# A minibinder against a DjlA N-terminal domain protein

The binder covered a largely helical surface of the target, a co-chaperone DjlA N-terminal domain-containing protein from Alphaproteobacteria. Nonpolar side chains lined this surface, with acidic residues and loop backbone around its edges. The binder was a 63-residue minibinder with two helices. All structures and outcomes here came from computation, not from experiment.

Target sequence: MPDRTTLSPEDALVAIMVAVSVSDEAIQTSELVKIHGLVNNLPVFADYDADHLKTMATLVFDLFEEEDGLDALFGLVEQALPDRLYETAYALACDVAAADGRLDQIELRFLMELRYALDIDRLAAAAIERGARARHMTL

Starting binder sequence: NSASNLSSPQKRLYLIIVILIVKKARKRIRRAGGKLSPEERKEIKREVEKAFDEAEKEIKKLE

Computed backbone of the complex, before any changes:
Amino acid sequence: MPDRTTLSPEDALVAIMVAVSVSDEAIQTSELVKIHGLVNNLPVFADYDADHLKTMATLVFDLFEEEDGLDALFGLVEQALPDRLYETAYALACDVAAADGRLDQIELRFLMELRYALDIDRLAAAAIERGARARHMTL
Amino acid sequence: NSASNLSSPQKRLYLIIVILIVKKARKRIRRAGGKLSPEERKEIKREVEKAFDEAEKEIKKLE
Repeated sequence: MPDRTTLSPEDALVAIMVAVSVSDEAIQTSELVKIHGLVNNLPVFADYDADHLKTMATLVFDLFEEEDGLDALFGLVEQALPDRLYETAYALACDVAAADGRLDQIELRFLMELRYALDIDRLAAAAIERGARARHMTL
Repeated sequence: NSASNLSSPQKRLYLIIVILIVKKARKRIRRAGGKLSPEERKEIKREVEKAFDEAEKEIKKLE
């Protein structure tokens, strides 16, 4: 088995959300708002095992330090998720990226690569992105 | 053995700390600009994994 990691669908969603959260290297107040929004609004984290979270965070760390690691991560996610959840994964990634009301260039690049890897229709992706932006708009 | 069981609020705090640990380690590696040996990279990974464990222990004390 070339890939020793087998992901459950829940693991795949967590790994994507961790990956988008750590995709830039900033540790500032706005990033803490993004992480808090992720944690508080995603029920999967409420019941997720801490040992599985450690494993997913370690996997993401390892893959980001490899040249083709992001492609490898997206391959694991594609295999783990049934096709009907690809847009769900994209929507969760968009919500995490937009949690402070803004999308930076690193996060936009991440979302573009994810869309391509999961073969998400361009019109569907645009609708999901707009919805995420609308949910996180401030007055 | 249920030593690793965390409440839902504790799991949420742990996720925050885990993400911050990973971001700090990535920043350290990127600031080195490719000057880290494979051994130094392995040491940083061990530090990350140790930090995950320490954070879990500290969060359990908040019960």

Each trial applied mutations to the best design so far and was compared with that design.

## Trial 1: S8N/F52M

S8N/F52M was flagged as probably tighter in predicted binding than the starting design. Binder Met52 kept the phenylalanine's contacts with target Lys54 and Ala57 but gave up Thr58. Binder Asn8 grazed target Phe45 and Ala46, and binder Lys11 gained contact with Phe45 and a hydrogen bond to the Ala46 backbone. Better seating of that end of the helix may have helped. Both mutations were kept.

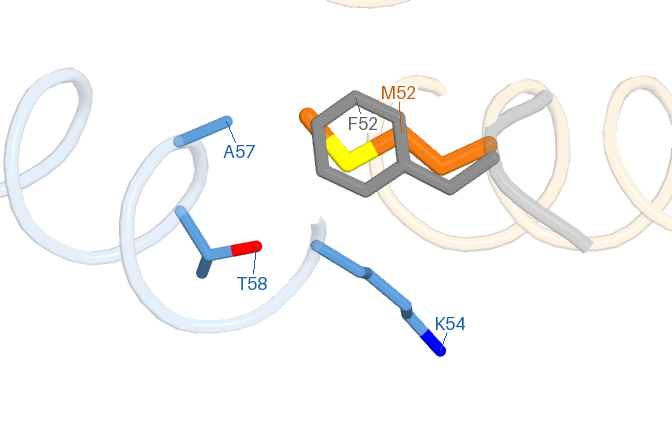
F52M beside target Lys54, Ala57 and Thr58, with the old side chain gray, the new one orange and target residues blue. Dashes in these pictures mark polar contacts in a single prediction; the description keeps to bonds found in a majority of the models.

## Trial 2: K11N/I19F

For K11N/I19F, the takeaway was a large drop in predicted binding. No reliable complex emerged. Binder Lys11 had hydrogen-bonded to the backbone of target Phe45, Ala46 and Tyr48, which the shorter asparagine might not reach. Binder Ile19 had fitted against target Ser21, Val22 and Ile35, where a ring might be too bulky. Neither mutation was kept.

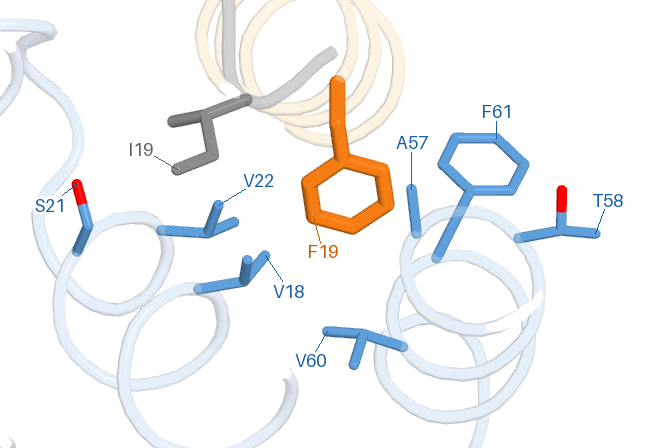
I19F with target Val18, Ser21, Val22, Ala57 and Phe61.

## Trial 3: Y14W/L20I

Y14W/L20I made the binder's modelled binding much worse. Binder Trp14 retained target Ala50, Leu53 and Lys54 and added a hydrogen bond to the Ala50 backbone. Binder Ile20 lost the leucine's contact with target Leu32 and only brushed Ile27. With other contacts gained elsewhere, these changes did not explain so large a decline. The pair was dropped.

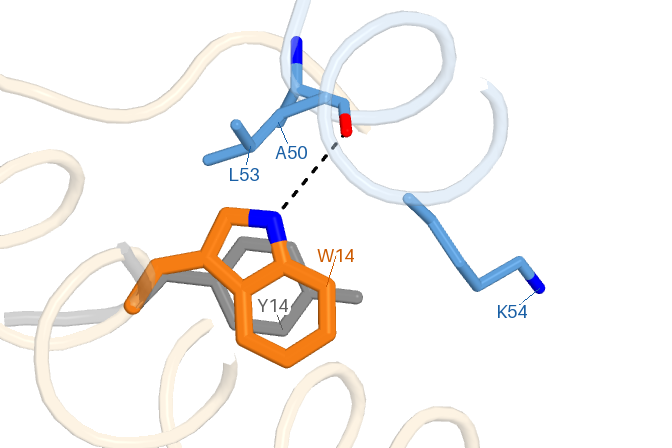
Y14W alongside target Ala50, Leu53 and Lys54.

## Trial 4: V18L/K50E

Predicted affinity following V18L/K50E turned out higher. Binder Val18 had scarcely reached target Ala57, whereas the longer leucine lay against Leu53, Lys54 and Ala57. Binder Val22 also gained contact with target Ala57. Binder position 50 made no lasting contact either way, so filling a nonpolar gap was the likelier explanation, although a charge effect could not be excluded. Both mutations were carried forward.

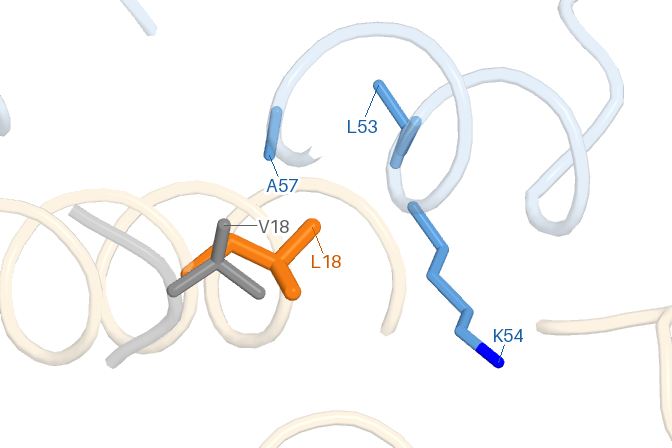
V18L next to target Leu53, Lys54 and Ala57.

## Trial 5: K24M/A25R

The K24M/A25R variant was expected to bind far less strongly, and its placement was uncertain. Binder Lys24 had only skimmed target Ile27, but binder Ala25 had sat against target Phe61. A long, charged arginine may have crowded that ring. The variant was set aside.

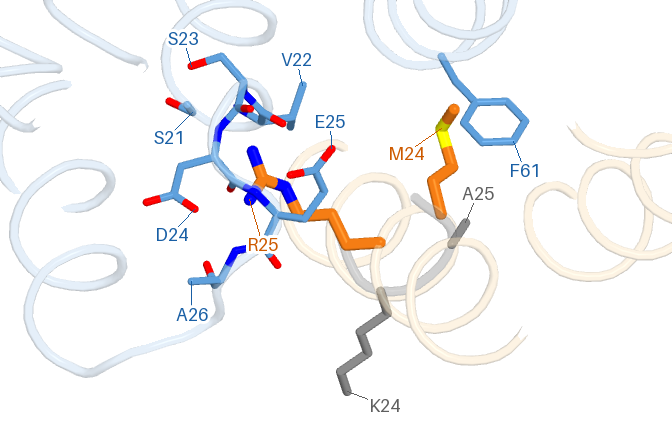
A25R and K24M, laid onto the earlier design's pose, with target Ser21 through Ala26 and Phe61.

## Trial 6: V22I/K23P/R26V/I44R

Computed binding with V22I/K23P/R26V/I44R worsened sharply, leaving no dependable arrangement. Binder Lys23 had hydrogen-bonded to the backbone of target Ser21, Asp24 and Ala26 and paired with Glu31. Proline cannot make those bonds and tends to break helices, making it a plausible culprit. However, binder Val22, Arg26 and, marginally, Ile44 had all touched target Phe61, so that patch could also have suffered. None of the mutations was retained.

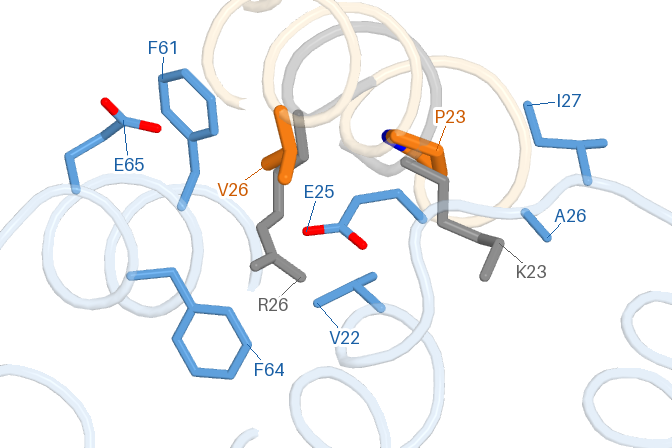
K23P and R26V, laid onto the earlier design's pose, near target Val22, Glu25, Ile27, Phe61 and Phe64.

## Trial 7: P9D/A25G/R26L

P9D/A25G/R26L was flagged as probably indistinguishable in predicted binding from the best design so far. Binder Leu26 gave up the arginine's salt bridge to target Glu25 and hydrogen bond to the Val22 backbone, resting instead on target Val22, Phe61, Phe64 and Glu65. Binder Gly25 had little contact with target Phe61, and binder position 9 stayed off the interface. Gains and losses may have cancelled, and the variant was not adopted.

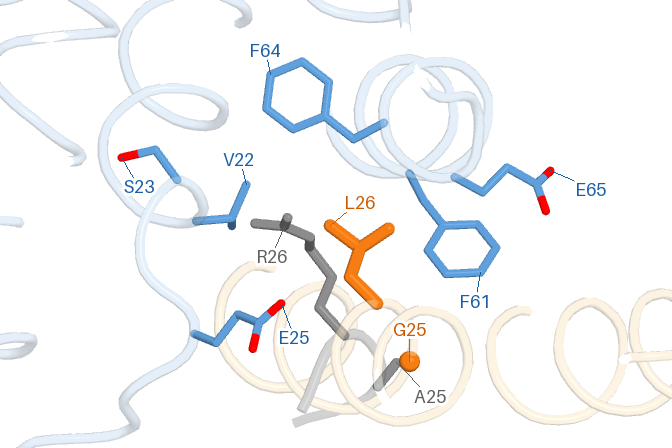
R26L and A25G with target Val22, Glu25, Phe61, Phe64 and Glu65.

## Trial 8: N1S/A25G/R26L

The takeaway for N1S/A25G/R26L was that predicted binding improved. Binder Leu26 again traded polar bonds for nonpolar contact with target Val22, Phe61 and Phe64, while binder Gly25 only grazed the Phe61 ring. This variant differed from the previous one only at binder positions 1 and 9, neither in steady contact, so the contacts did not explain the different outcome. All three mutations were kept.

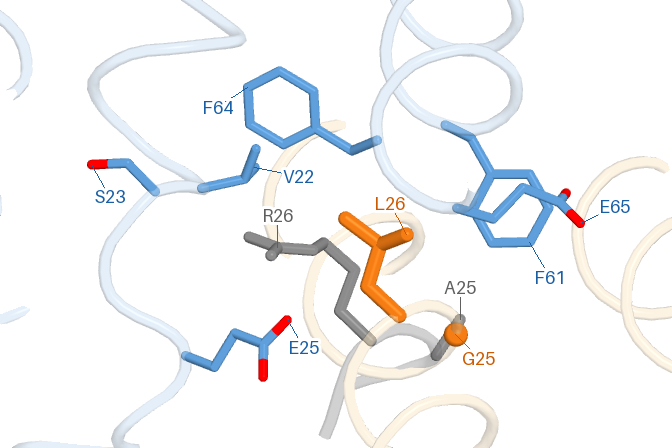
R26L and A25G among target Val22, Ser23, Glu25, Phe61 and Phe64.

## Trial 9: N8V/Y14D/I16V/D53W

N8V/Y14D/I16V/D53W left the binder with much poorer predicted binding and no trustworthy placement. Binder Tyr14 had covered target Leu53 and Lys54, a job poorly suited to a short, charged aspartate. Binder Ile16, against target Ile35 and Val39, was shortened, and binder Asp53 could no longer form its salt bridge to target Lys54. Binder Asn8 had been peripheral. The losses may have compounded, and the set was discarded.

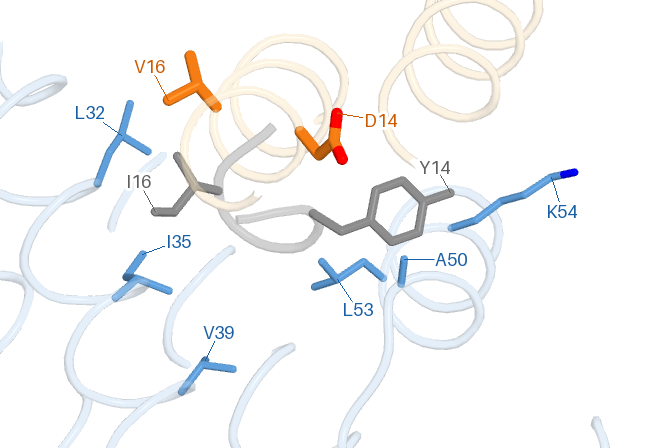
Y14D and I16V with target Ile35, Val39, Ala50, Leu53 and Lys54.

## Trial 10: K11R/I19L/R30V/V48F

Modelled affinity following K11R/I19L/R30V/V48F turned out far lower, with the binder's position unresolved. Arginine and leucine preserved chemistry but changed shape at binder Lys11, bonded to the target backbone, and binder Ile19, nestled against target Val18, Ser21 and Ile35. Binder Val30 could not pair with target Glu25, and binder Phe48 added bulk where valine had met target Phe61. No single cause could be assigned, and nothing was carried forward.

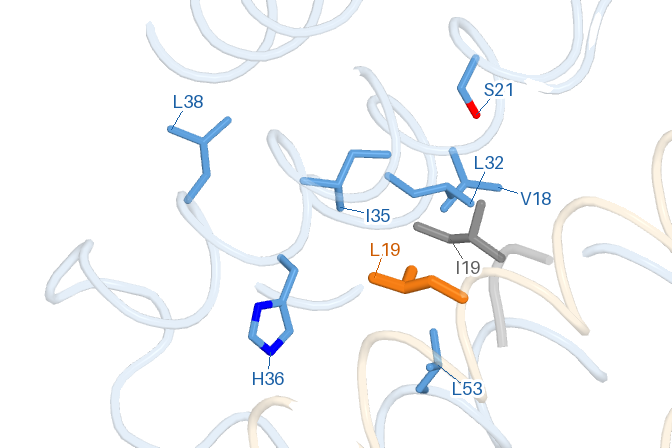
I19L amid target Val18, Ser21, Leu32, Ile35 and Leu38.

## Trial 11: K23G/K27L

The K23G/K27L variant was predicted to bind much less strongly. Binder Gly23 lost the lysine's hydrogen bond to the target Asp24 backbone and its salt bridge to Glu31. Binder Leu27 met target Val22, but the binder shifted, and its Arg30 lost target Glu25 while its Leu18 lost target Lys54. This suggested that the side chain at binder position 23 helped hold the helix in register. Both mutations were dropped.

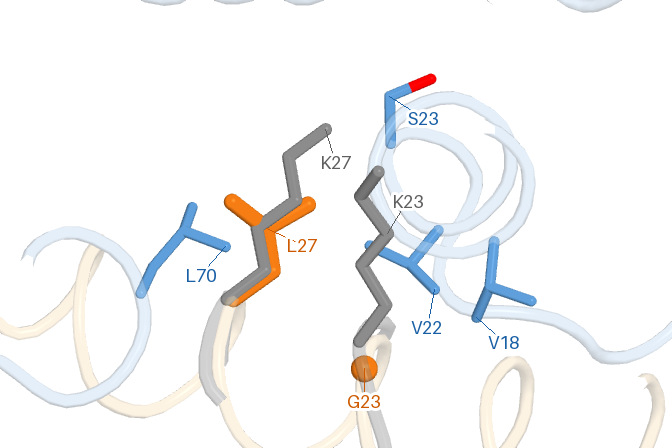
K23G and K27L, with the old binder laid onto the new pose, near target Val18, Val22, Ser23 and Leu70.

## Trial 12: N8S/L26K

Predicted binding with N8S/L26K worsened greatly, and no convincing complex formed. Binder position 8, at the edge near target Phe45 and Ala46, reverted to its starting serine. Lysine put a charge where binder Leu26 had met target Val22, Phe61 and Phe64. Arginine had been tolerated there earlier, so charge alone seemed an incomplete explanation. The pair was not kept.

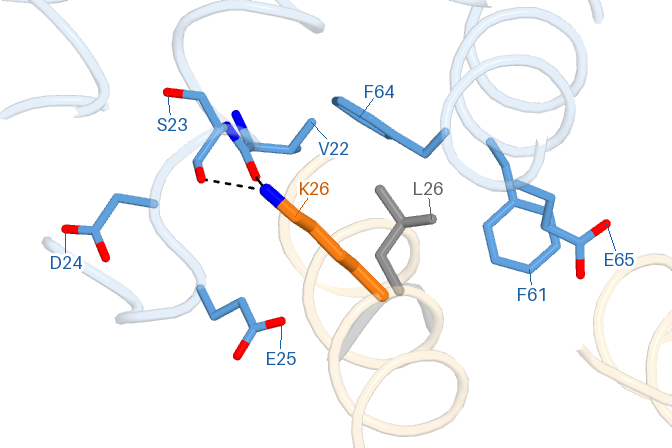
L26K beside target Val22, Glu25, Phe61, Phe64 and Glu65.

## Trial 13: V22N/I29H

V22N/I29H was flagged as probably far looser in modelled binding than the best design so far, with no well-defined orientation on the target. Binder Val22 had rested on target Val22, Ala57 and Phe61, and binder Ile29 on target Phe61 and Glu65. Polar replacements probably suited this greasy patch poorly, since burying them sheds water without necessarily supplying hydrogen-bond partners. Neither was retained.

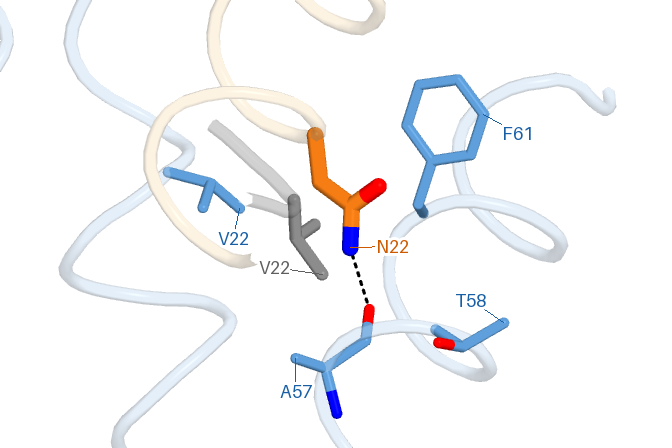
V22N with target Val22, Ala57, Thr58 and Phe61.

## Trial 14: L26I/R30N

For L26I/R30N, the takeaway was that predicted binding held steady. Binder Ile26 kept the leucine's contacts with target Val22, Phe61 and Phe64. Binder Asn30 replaced the arginine's salt bridge to target Glu25 with a hydrogen bond. Both sites apparently accepted a substitute that did a similar job, but the best design so far stayed unchanged.

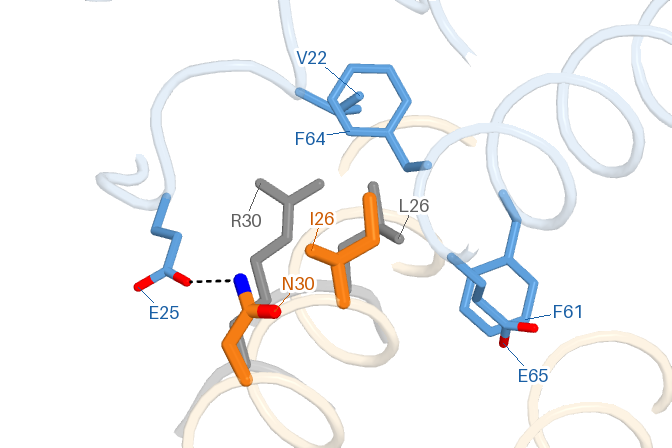
L26I and R30N near target Val22, Glu25, Phe61 and Phe64.

## Trial 15: K23Y/I44W

K23Y/I44W made the binder's computed binding much worse and its location doubtful. Tyrosine removed the charge that had paired binder Lys23 with target Glu31 and may have been too large for the site by the target Asp24 backbone. Tryptophan added considerable bulk where binder Ile44 had just reached target Phe61. The variant was set aside.

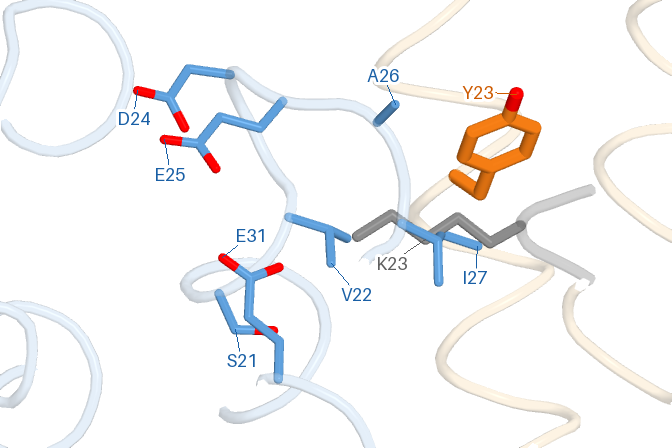
K23Y with target Val22, Asp24, Glu25, Ile27 and Glu31.

## Trial 16: L15Q/R30N/E56R

Expected affinity following L15Q/R30N/E56R turned out far lower, without a credible docked structure. R30N, beside target Glu25, had been tolerated in trial 14, which pointed toward the other mutations. Glutamine brought polarity where binder Leu15 had lightly touched target Val18, Leu42 and Leu53. Reversing the charge of binder Glu56 might have eased repulsion from target Asp51, but it also put a positive group near target Lys54. None was kept.

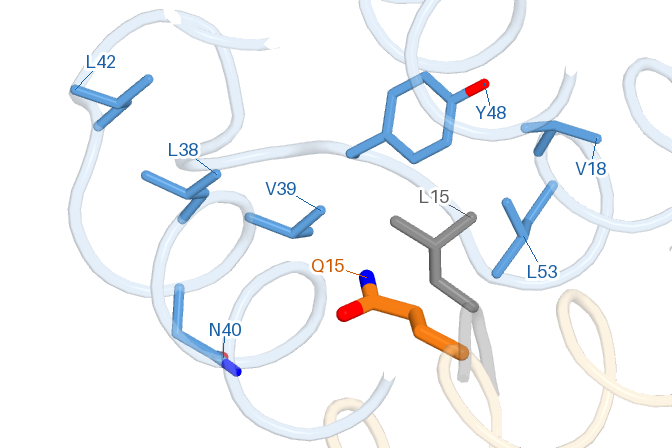
L15Q among target Val18, Leu38, Val39, Leu42 and Leu53.

## Trial 17: L6F/P9D/K23H/K27R

The L6F/P9D/K23H/K27R variant was predicted to bind more strongly. Binder His23 lost the salt bridge to target Glu31 but kept the hydrogen bond to the Asp24 backbone and lay against target Val22, Ala26 and Ile27. Binder Phe6 stayed on target Ala50, now joined by binder Ala3, and binder Leu15 settled against target Leu53. Binder Asp9 made no steady contact, and binder Arg27 only skimmed target Glu25. A closer fit at either end may have helped, and all four mutations were kept.

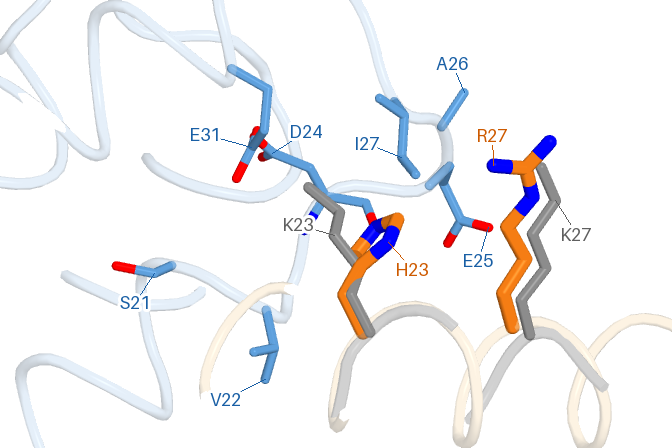
K23H and K27R with target Val22, Asp24, Glu25, Ala26, Ile27 and Glu31.

## Trial 18: A3H/Y14E

Modelled binding with A3H/Y14E worsened substantially. Binder His3 lost the alanine's contact with target Ala50, as did binder Phe6. Binder Glu14 no longer covered target Leu53 and Lys54, and binder Arg12 and Ile16 lost target Val39 and Ile35, respectively. Despite some new contacts elsewhere, this end of the interface appeared to loosen. The pair was dropped.

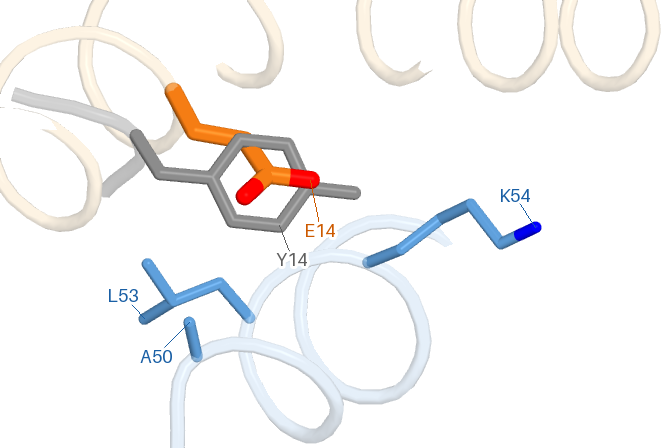
Y14E beside target Ala50, Leu53 and Lys54.

## The final design

The best design overall came from trial 17 and carried N1S/L6F/S8N/P9D/V18L/K23H/A25G/R26L/K27R/K50E/F52M. It was predicted to bind far better than the starting design, with a confidently modelled interface.

Final binder sequence: SSASNFSNDQKRLYLIILILIVHKGLRRIRRAGGKLSPEERKEIKREVEEAMDEAEKEIKKLE

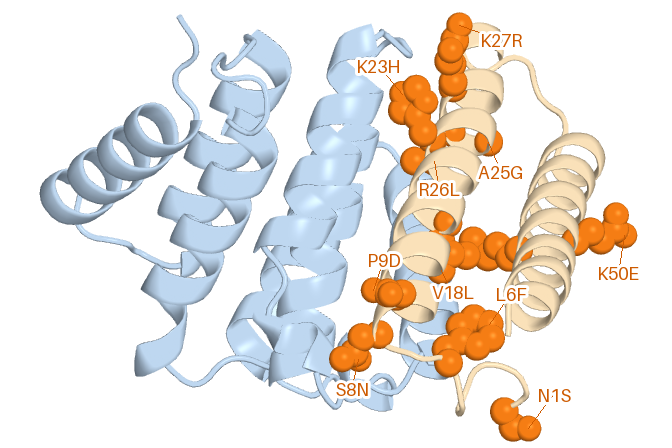
The final complex, with the target pale blue, the binder pale orange and side chains that differ from the start as orange spheres.

## What the target wants from a binder

The predictions favored a nonpolar stripe along the binder's first helix. Binder Tyr14, Leu15 and Leu18 covered the target's Leu53 region, and binder Ile16, Ile19 and Leu20 gathered around target Ile35. Binder Val22, Ile29 and a leucine or isoleucine at position 26 surrounded target Phe61, supported by Val48 from the second helix.

Polar contacts were favored at the edges. Binder Lys11 reached the backbone of target Phe45 and Tyr48, and histidine or lysine at binder position 23 reached that of target Asp24, without the Glu31 salt bridge being essential. Arginine or asparagine at binder position 30 engaged target Glu25. On the second helix, binder Arg41 and Lys45 paired with target Glu65 and Asp62, while binder Asp53 and Glu56 paired with target Lys54.

The predictions disfavored variants that put polar residues at binder positions 14, 15, 22 or 29 in place of those above, large side chains at 25, 44 or 48, or glycine, proline or tyrosine at 23. Even conservative swaps at 11 and 19 appeared risky. Because mutations always came in groups, these preferences remained inferences about the individual positions.